Changing a minibinder against a phasin domain-containing protein

The target is a phasin domain-containing protein from Alphaproteobacteria.

Target sequence: MTTQVSQSTGLDHVSKALQAVHKHLLTFQTEQTGFNGSPLQLFDRVTKDGAFAWLKPLRDTIVSIDQRLADEKPISDEETKAFGNQCRSLLDAKSGPFRDGLNAAYQSHPEAILAVATARRSVEAIK

Starting minibinder: SFKEQVKELREKLDEIKNNLASNIFFKLYLDDIEEYLDEMEASPEEKKDIKIAKDIVKEAKKLYSIEGLKELLKQ

Folding the sequences together gives this model.
């Protein structure tokens, strides 16, 4: 038995699960706006178009985890707890633009429900 | 046009080398860009530009991998 998952492995798993959520939500939002350009044009659009602004907290969370994982210093228990709290605050928010977007996406993209549940499980694993 | 899209990809990657942290979320789109390039029906002239674009995407994937980011943070 692997007696503990390392903190960097646990956070990598969280980041990967959040990236899967992001892909489903991006697909949903792209459809809602009628965007039909290239992925490079989509990348540029998501940084400038307010219709995609609700995705920013998810993007920022993924980026902050990956930036920390790239640092070779050991991840402390305090840092792991802080990331866990940040992820729970994001995924479990009762209101706000991200929650509203999630609820809207669930109506047409039920795979987003599964992806969010998987992300929640990954966050629980790093407590 | 396609040549313009390849030029924009090159320019974006050039910007990234000077501002890695602020552009790291670009990694979230690299698989989609690669799939788009793989599915593109291209003239013989465009095939050369598509290959250049694919090589740029592969280099970006290496740059933004956890291992690539560790190398960049070392200097």
């Amino acid at each position: 038995m692997t007696t503990q998952v390392s903190q960097s492995t646990g956070l990598d798993h969280v980041s990967k699960a959040l990236q899967a959520v992001h892909k489903h939500l991006l697909t949903f939002q792209t459809e809602q706006t009628g965007f039909n350009g290239s992925p490079l044009q989509l990348f540029d659009r998501v940084t400038k178009d307010g219709a995609f602004a609700w995705l920013k907290p998810l993007r920022d969370t993924i980026v902050s985890i990956d930036q920390r994982l790239a640092d070779e210093k050991p991840i402390s228990d305090e840092e792991t707890k802080a990331f866990g709290n940040q992820c729970r605050s994001l995924l479990d928010a009762k209101s706000g633009p991200f929650r509203d977007g999630l609820n809207a996406a669930y109506q047409s993209h039920p795979e987003a429900i599964l992806a969010v549940a998987t992300a929640r499980r990954s966050v629980e694993a790093i407590k | 046009s396609f040549k313009e899209q390849v030029k924009e990809l090159r320019e974006k990657l050039d910007e990234i080398k000077n501002n890695l942290a602020s552009n790291i979320f670009f990694k979230l789109y690299l698989d989609d860009i690669e799939e788009y390039l793989d599915e593109m029906e291209a003239s013989p002239e465009e095939k050369k530009d598509i290959k250049i674009a694919k090589d740029i995407v592969k280099e970006a994937k290496k740059l933004y991998s956890i291992e690539g980011l560790k190398e960049l943070l070392k200097q």

Every structure and every effect on binding described here comes from computation, not from an experiment.

The first variant makes two changes to the binder, K27W and Y36D. The short version: predicted binding is worse than for the starting design. Binder Lys27 forms a salt bridge with target Asp66, which tryptophan cannot do, and binder Tyr36 rests on target Ser38 and Pro39, where aspartate would offer much less surface. The variant has no reliable bound position, so these explanations are inferences. The starting design remains the incumbent, the best so far and the base for the next variant.

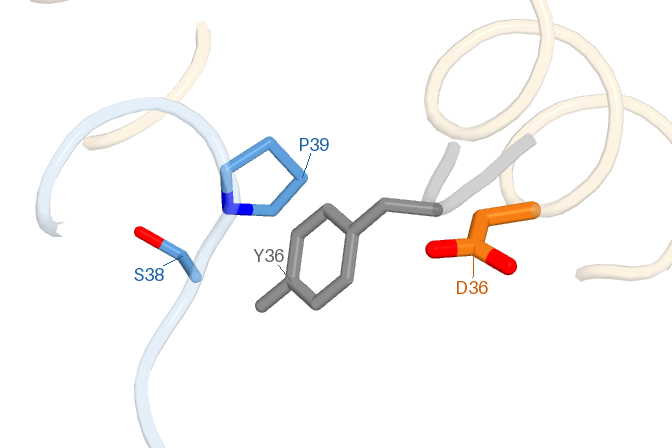
Y36D beside target Ser38 and Pro39, with the old side chain in gray, the new one in orange and the target's residues in blue. Dashes in these pictures mark polar contacts in a single prediction; a bond that most other predictions lack is treated as absent in the text.

Consider F25V with F26Y. Relative to the incumbent, predicted affinity is lowered. Binder Phe25 lies against target Phe43, Thr47 and Arg59, and binder Phe26 against target Leu40 and Phe43. The new contacts are uncertain, but removing one ring and adding a hydroxyl to the other plausibly spoils the fit around target Phe43.

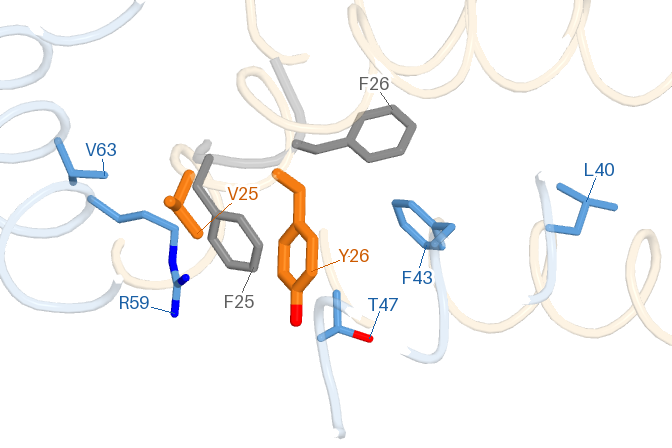
F25V and F26Y with target Leu40, Phe43, Thr47 and Arg59.

In this model, F26W with K70W appears to leave the binder worse at binding the target. In the incumbent, Phe26 covers target Leu40 and Phe43, while Lys70, on the binder's fourth helix, touches target Ala70. Tryptophan may be too bulky at either site, though there is no dependable complex to check.

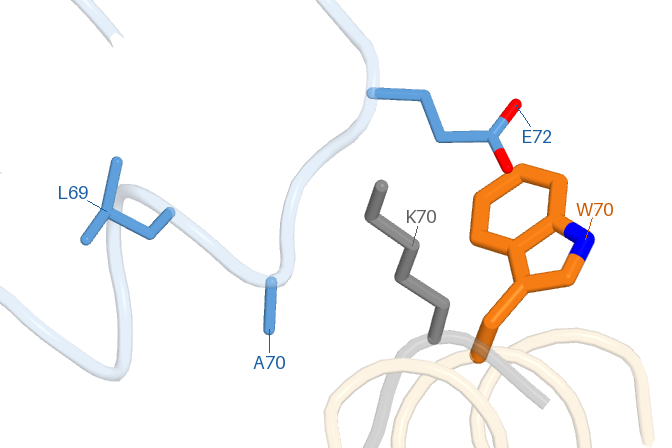
K70W near target Leu69, Ala70 and Glu72.

F26M with L73M is predicted to leave the binder holding the target less tightly. Flexible methionines replace the ring lying on target Leu40 and Phe43 and the leucine touching target Ala70, and the binder's placement becomes uncertain. Both sites stay hydrophobic, which suggests that shape matters too.

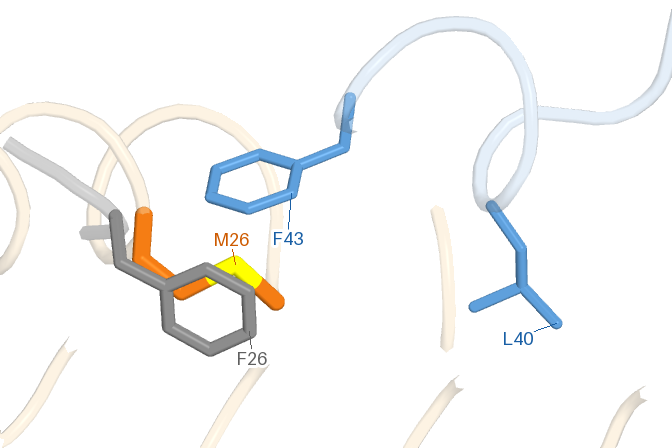
F26M beside target Leu40 and Phe43.

What F25V and Y29V produce together is weaker predicted binding. Binder Tyr29 sits against target Leu26, Phe43 and Val46, sharing target Phe43 with binder Phe25. Short, branched valines probably cannot reach across the surface those rings cover, although the variant yields no trustworthy structure to confirm it.

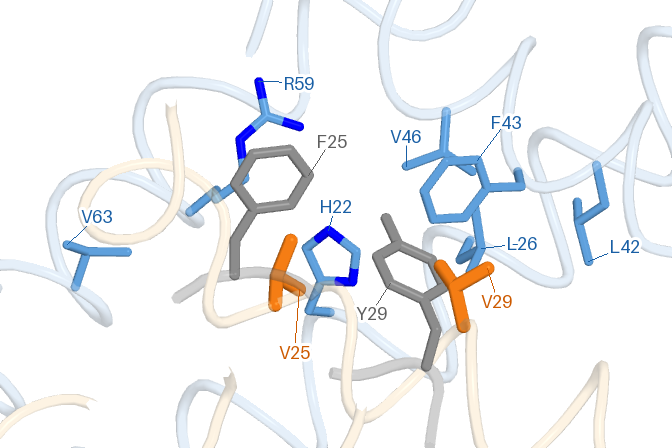
F25V and Y29V with target Leu26, Phe43, Val46 and Arg59.

Following I33R and Y36M, the target is expected to be bound worse than by the incumbent. Binder Ile33 and Tyr36 both lean on target Pro39, and the tyrosine also meets target Ser38. Where the replacements settle is unclear, but a charged arginine seems a poor partner for proline's nonpolar ring, and methionine lacks tyrosine's flat face.

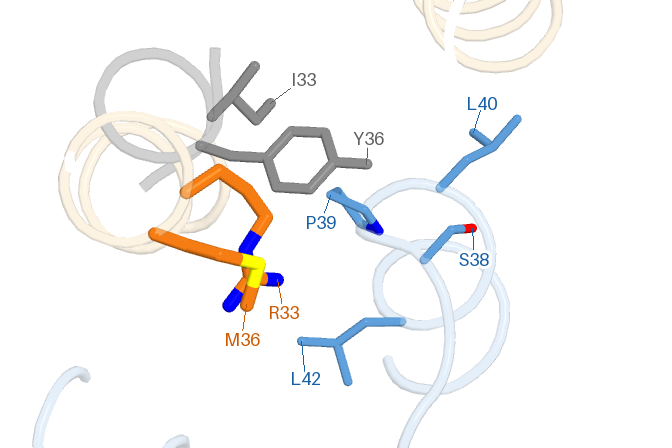
I33R and Y36M around target Ser38, Pro39 and Leu40.

The short version for Y29K with D32E: likely worse binding, by the prediction. Lysine brings a charge to the spot where binder Tyr29 meets the target's hydrophobic Leu26, Phe43 and Val46. Glutamate lengthens binder Asp32, which pairs with target Lys23 and touches target Pro39. Either a buried charge or the extra length could be costly, and the modelled complex is too uncertain to say which.

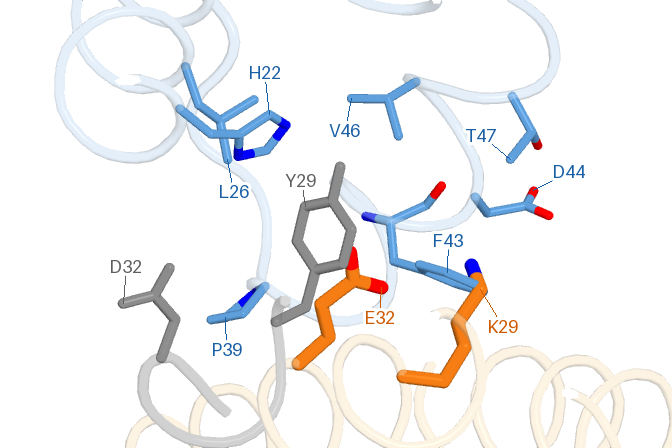
Y29K and D32E laid onto the earlier design's pose, near target Leu26, Pro39, Phe43 and Val46.

Consider L69K with L73K. Predicted affinity is neither clearly raised nor lowered. Binder Leu69 only grazes target Asp66 and Ala70, whereas its lysine replacement settles against that alanine. Binder position 73 gives up target Ala70 and just brushes target Glu72. Elsewhere, binder Asp32 leaves target Pro39, and binder Ile66 leaves target Asp66 and Leu69. Positive charge near this acidic stretch may offset the lost packing. The starting design stays the incumbent.

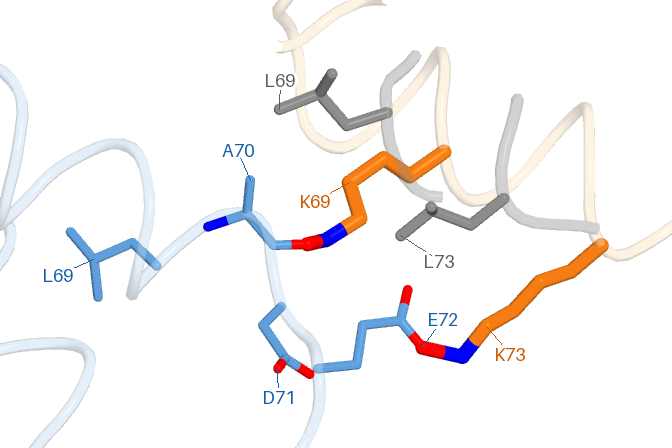
L69K and L73K near target Ala70, Asp71 and Glu72, with the old binder laid onto the new pose.

In this model, Y29F with L73K appears to leave the binder far better at binding the target. Binder Phe29 keeps the tyrosine's contacts with target Leu26, Phe43 and Val46 and adds target Leu42. Binder Lys73 stays on target Ala70 and forms a salt bridge with target Asp71. Binder Lys12, Leu20 and Phe25 also gain contacts, with target Leu40, Gln67 and Val46 respectively.

A ring without a hydroxyl plausibly suits the hydrophobic patch, since burying a polar group costs it its contact with water. L73K brings no clear gain alongside L69K, which hints that Y29F matters more, but the salt bridge is absent in that variant, so the credit cannot be cleanly divided. Both changes go forward in the new incumbent.

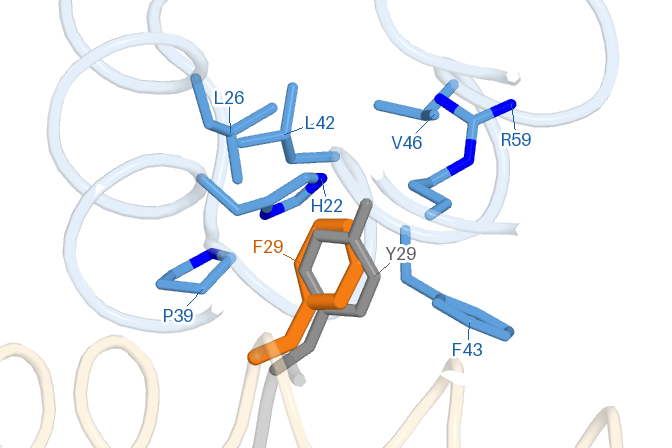
Y29F among target Leu26, Leu42, Phe43 and Val46.

I24V with I66M is predicted to leave the binder holding the target far less tightly. Binder Ile24 spans target Val63, Asp66 and Gln67, while the smaller valine meets target Ile62 and Val63. At binder position 66, methionine keeps target Leu69 but trades target Asp66 for Ala70. Binder Lys12 and Phe26 also lose target Leu40, and binder Leu28 loses target Ile62, so these mild-looking changes may shift how the whole binder sits.

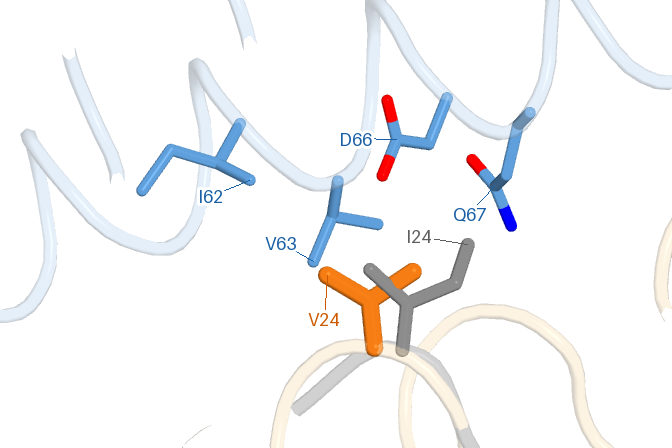
I24V beside target Ile62, Val63, Asp66 and Gln67.

What K27R and L28M produce is tighter predicted binding. Binder Arg27 preserves the salt bridge to target Asp66, and binder Met28 touches target Gln19, His22 and Ile62, just as leucine does. Binder Leu69 gains target Ala70, while binder Phe29 loses target Val46 and binder Glu35 loses its salt bridge to target Lys23. These contacts do not readily explain the gain, though arginine's broad charged group or methionine's flexibility may fit the same partners better. This variant becomes the incumbent.

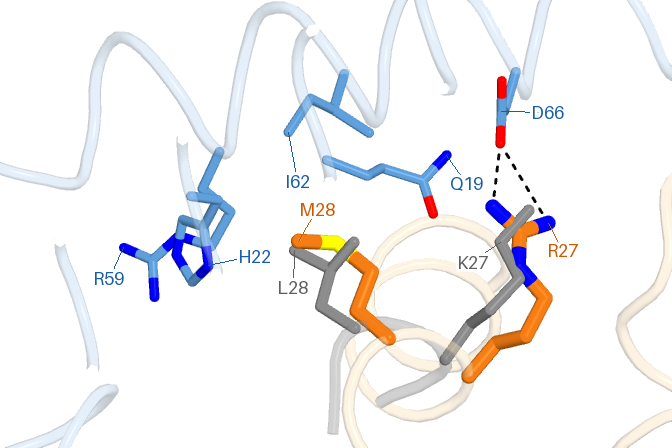
K27R and L28M with target Gln19, His22, Ile62 and Asp66.

Following E8L and I24Y, the target is expected to be bound far worse than by the incumbent. Binder Glu8 hardly reaches target Leu40, and its leucine replacement lies against the target's charged Asp44. Binder Tyr24 keeps target Val63 and Asp66, hydrogen bonding to the latter, but loses target Gln67. Some contacts appear elsewhere, yet binder Lys12, Leu20 and Lys74 part from target Leu40, Gln67 and Glu72 respectively. A new hydrogen bond apparently need not repay the disturbance around it.

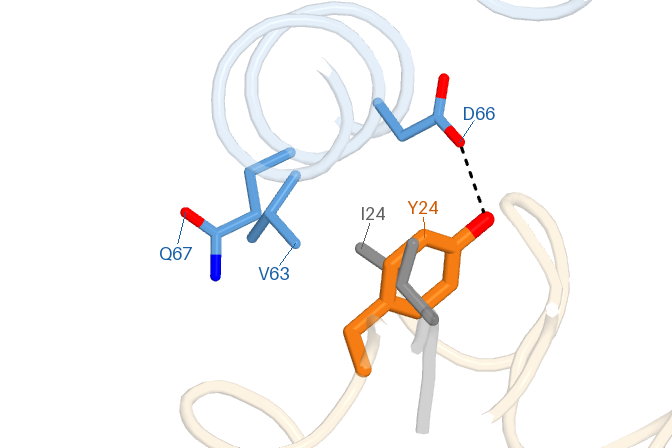
I24Y beside target Val63, Asp66 and Gln67.

The short version for R27K with F29L: far worse predicted binding. The binder no longer has a convincing position on the target. Lysine at binder position 27 pairs with target Asp66 in earlier designs, as arginine does now, so suspicion leans toward F29L. Leucine may not fill the space between target Leu26, Leu42 and Phe43 as the ring does.

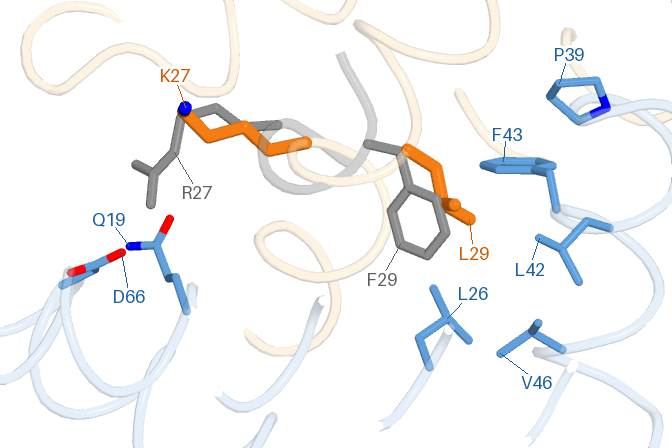
R27K and F29L with target Leu26, Leu42, Phe43 and Asp66.

Consider F25W with M28R. Relative to the incumbent, computed affinity is sharply lowered. Binder Phe25 fits among target Phe43, Val46, Thr47 and Arg59, where tryptophan may be too large. Arginine adds a charge where binder Met28 lies against target Gln19, His22 and Ile62. With no reliable structure for the variant, crowding and misplaced charge both remain conjectures.

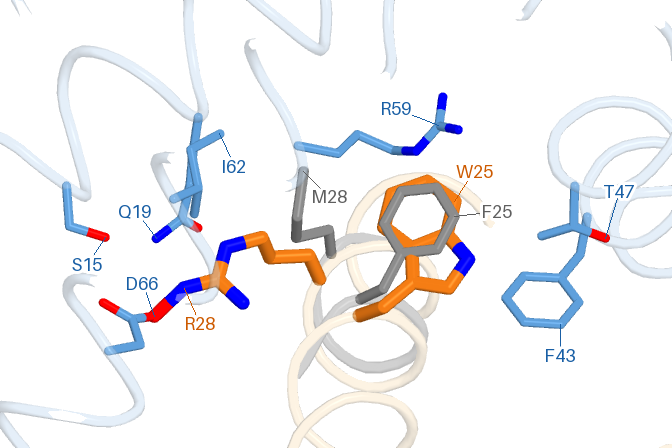
F25W and M28R near target Gln19, Phe43, Thr47, Arg59 and Ile62.

In this model, D32E with K73E appears to leave the binder far worse at binding the target. Binder Glu32 retains both the salt bridge to target Lys23 and the contact with target Pro39. Binder Glu73, however, loses the bridge to target Asp71 and only skims target Ala70. Repulsion from the target's Asp71 and Glu72 is a reasonable guess, but binder Leu9 and Met28 also slip off target Leu40 and Gln19 respectively, and D32E could contribute.

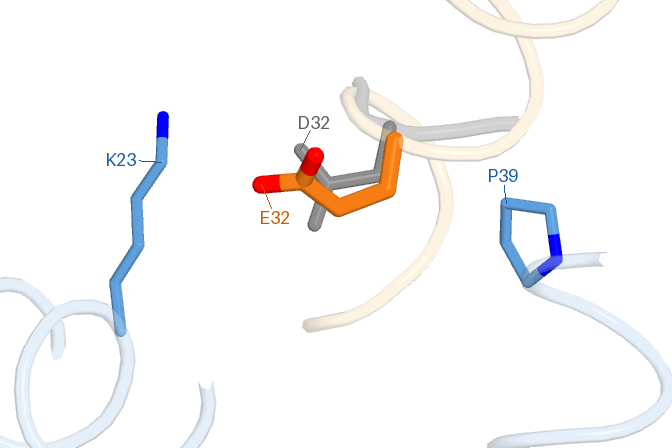
D32E beside target Lys23 and Pro39.

M28Q with I33V is predicted to leave the binder holding the target far less tightly. Glutamine is about as long as methionine but polar, perhaps a poor match for target Ile62. Valine shortens binder Ile33, which rests on target Pro39 and Leu40. Both changes remove nonpolar surface, and the resulting complex is too doubtful to supply new contacts.

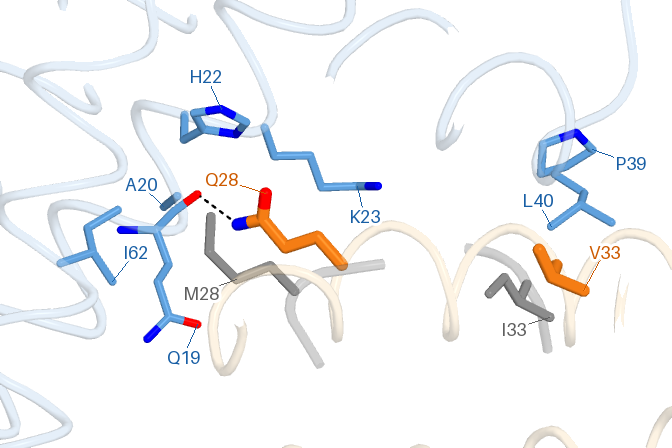
M28Q and I33V with target Gln19, His22, Pro39, Leu40 and Ile62.

What L9I and M28F produce is weaker modelled binding. Binder Leu9 presses on target Leu40, which isoleucine, branching closer to the backbone, scarcely reaches. Binder Phe28 meets the same target residues as methionine: Gln19, His22 and Ile62. The cost may come from the loosened contact or from a rigid ring fitting less comfortably.

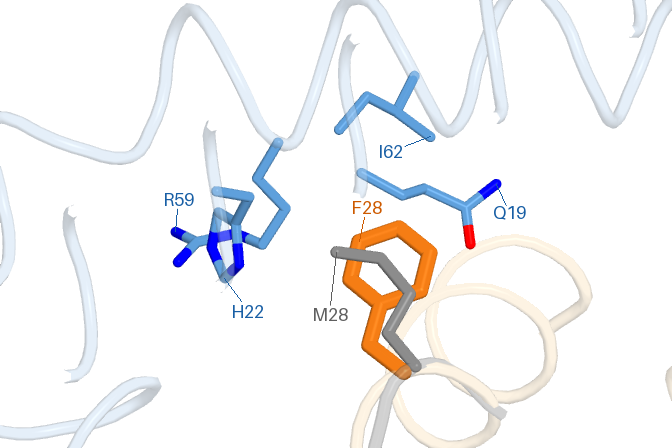
M28F among target Gln19, His22, Arg59 and Ile62.

Following K12F and R27Y, the target is expected to be bound far worse than by the incumbent. Binder Lys12 lies along target Leu40 and Phe43 and forms a salt bridge with target Asp44, whereas phenylalanine keeps only target Phe43. Binder Tyr27 gives up arginine's bridge to target Asp66 for a glancing touch on target Gln19. Other contacts come and go, but losing the charge pairs is the simplest reading.

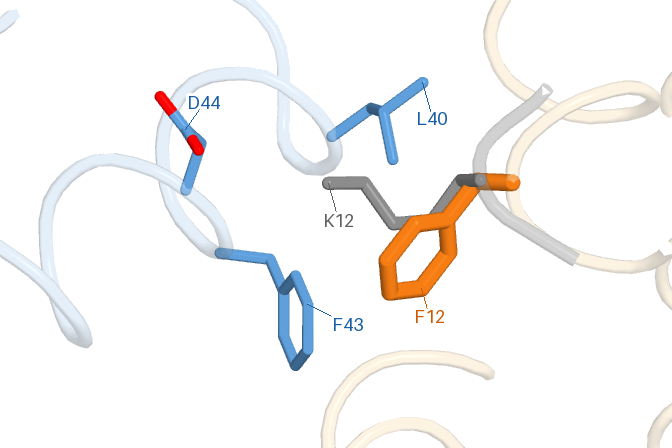
K12F beside target Leu40, Phe43 and Asp44.

The best design overall carries K27R, L28M, Y29F and L73K, and is predicted to bind far better than the starting design.

Final minibinder: SFKEQVKELREKLDEIKNNLASNIFFRMFLDDIEEYLDEMEASPEEKKDIKIAKDIVKEAKKLYSIEGLKELKKQ

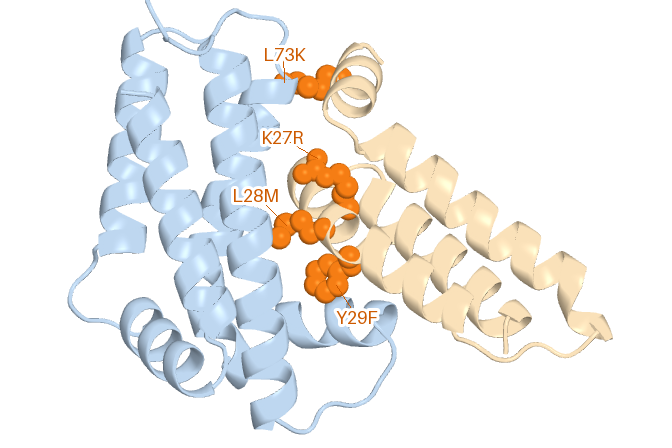
The whole final complex, with the target in pale blue, the binder in pale orange and the side chains that differ from the start as orange spheres.

The predictions favor a binder whose second helix presents a closely fitted hydrophobic face, though each preference is inferred from paired changes. Phenylalanines at binder positions 25, 26 and 29 gather around target Phe43 and reach the target's nearby leucines. Beside them, binder Ile24 covers target Val63 and Gln67, a flexible, nonpolar binder Met28 meets target His22 and Ile62, and binder Ile33 and Tyr36 rest on target Pro39.

Around that face, the predictions favor complementary charges: positive side chains at binder positions 12, 27, 73 and 74 for target Asp44, Asp66, Asp71 and Glu72 respectively, and aspartate at binder position 32 for target Lys23. They argue against shrinking or enlarging the central rings, adding polar or charged groups to the hydrophobic face, and removing or reversing the positive charges that meet the target's acidic residues.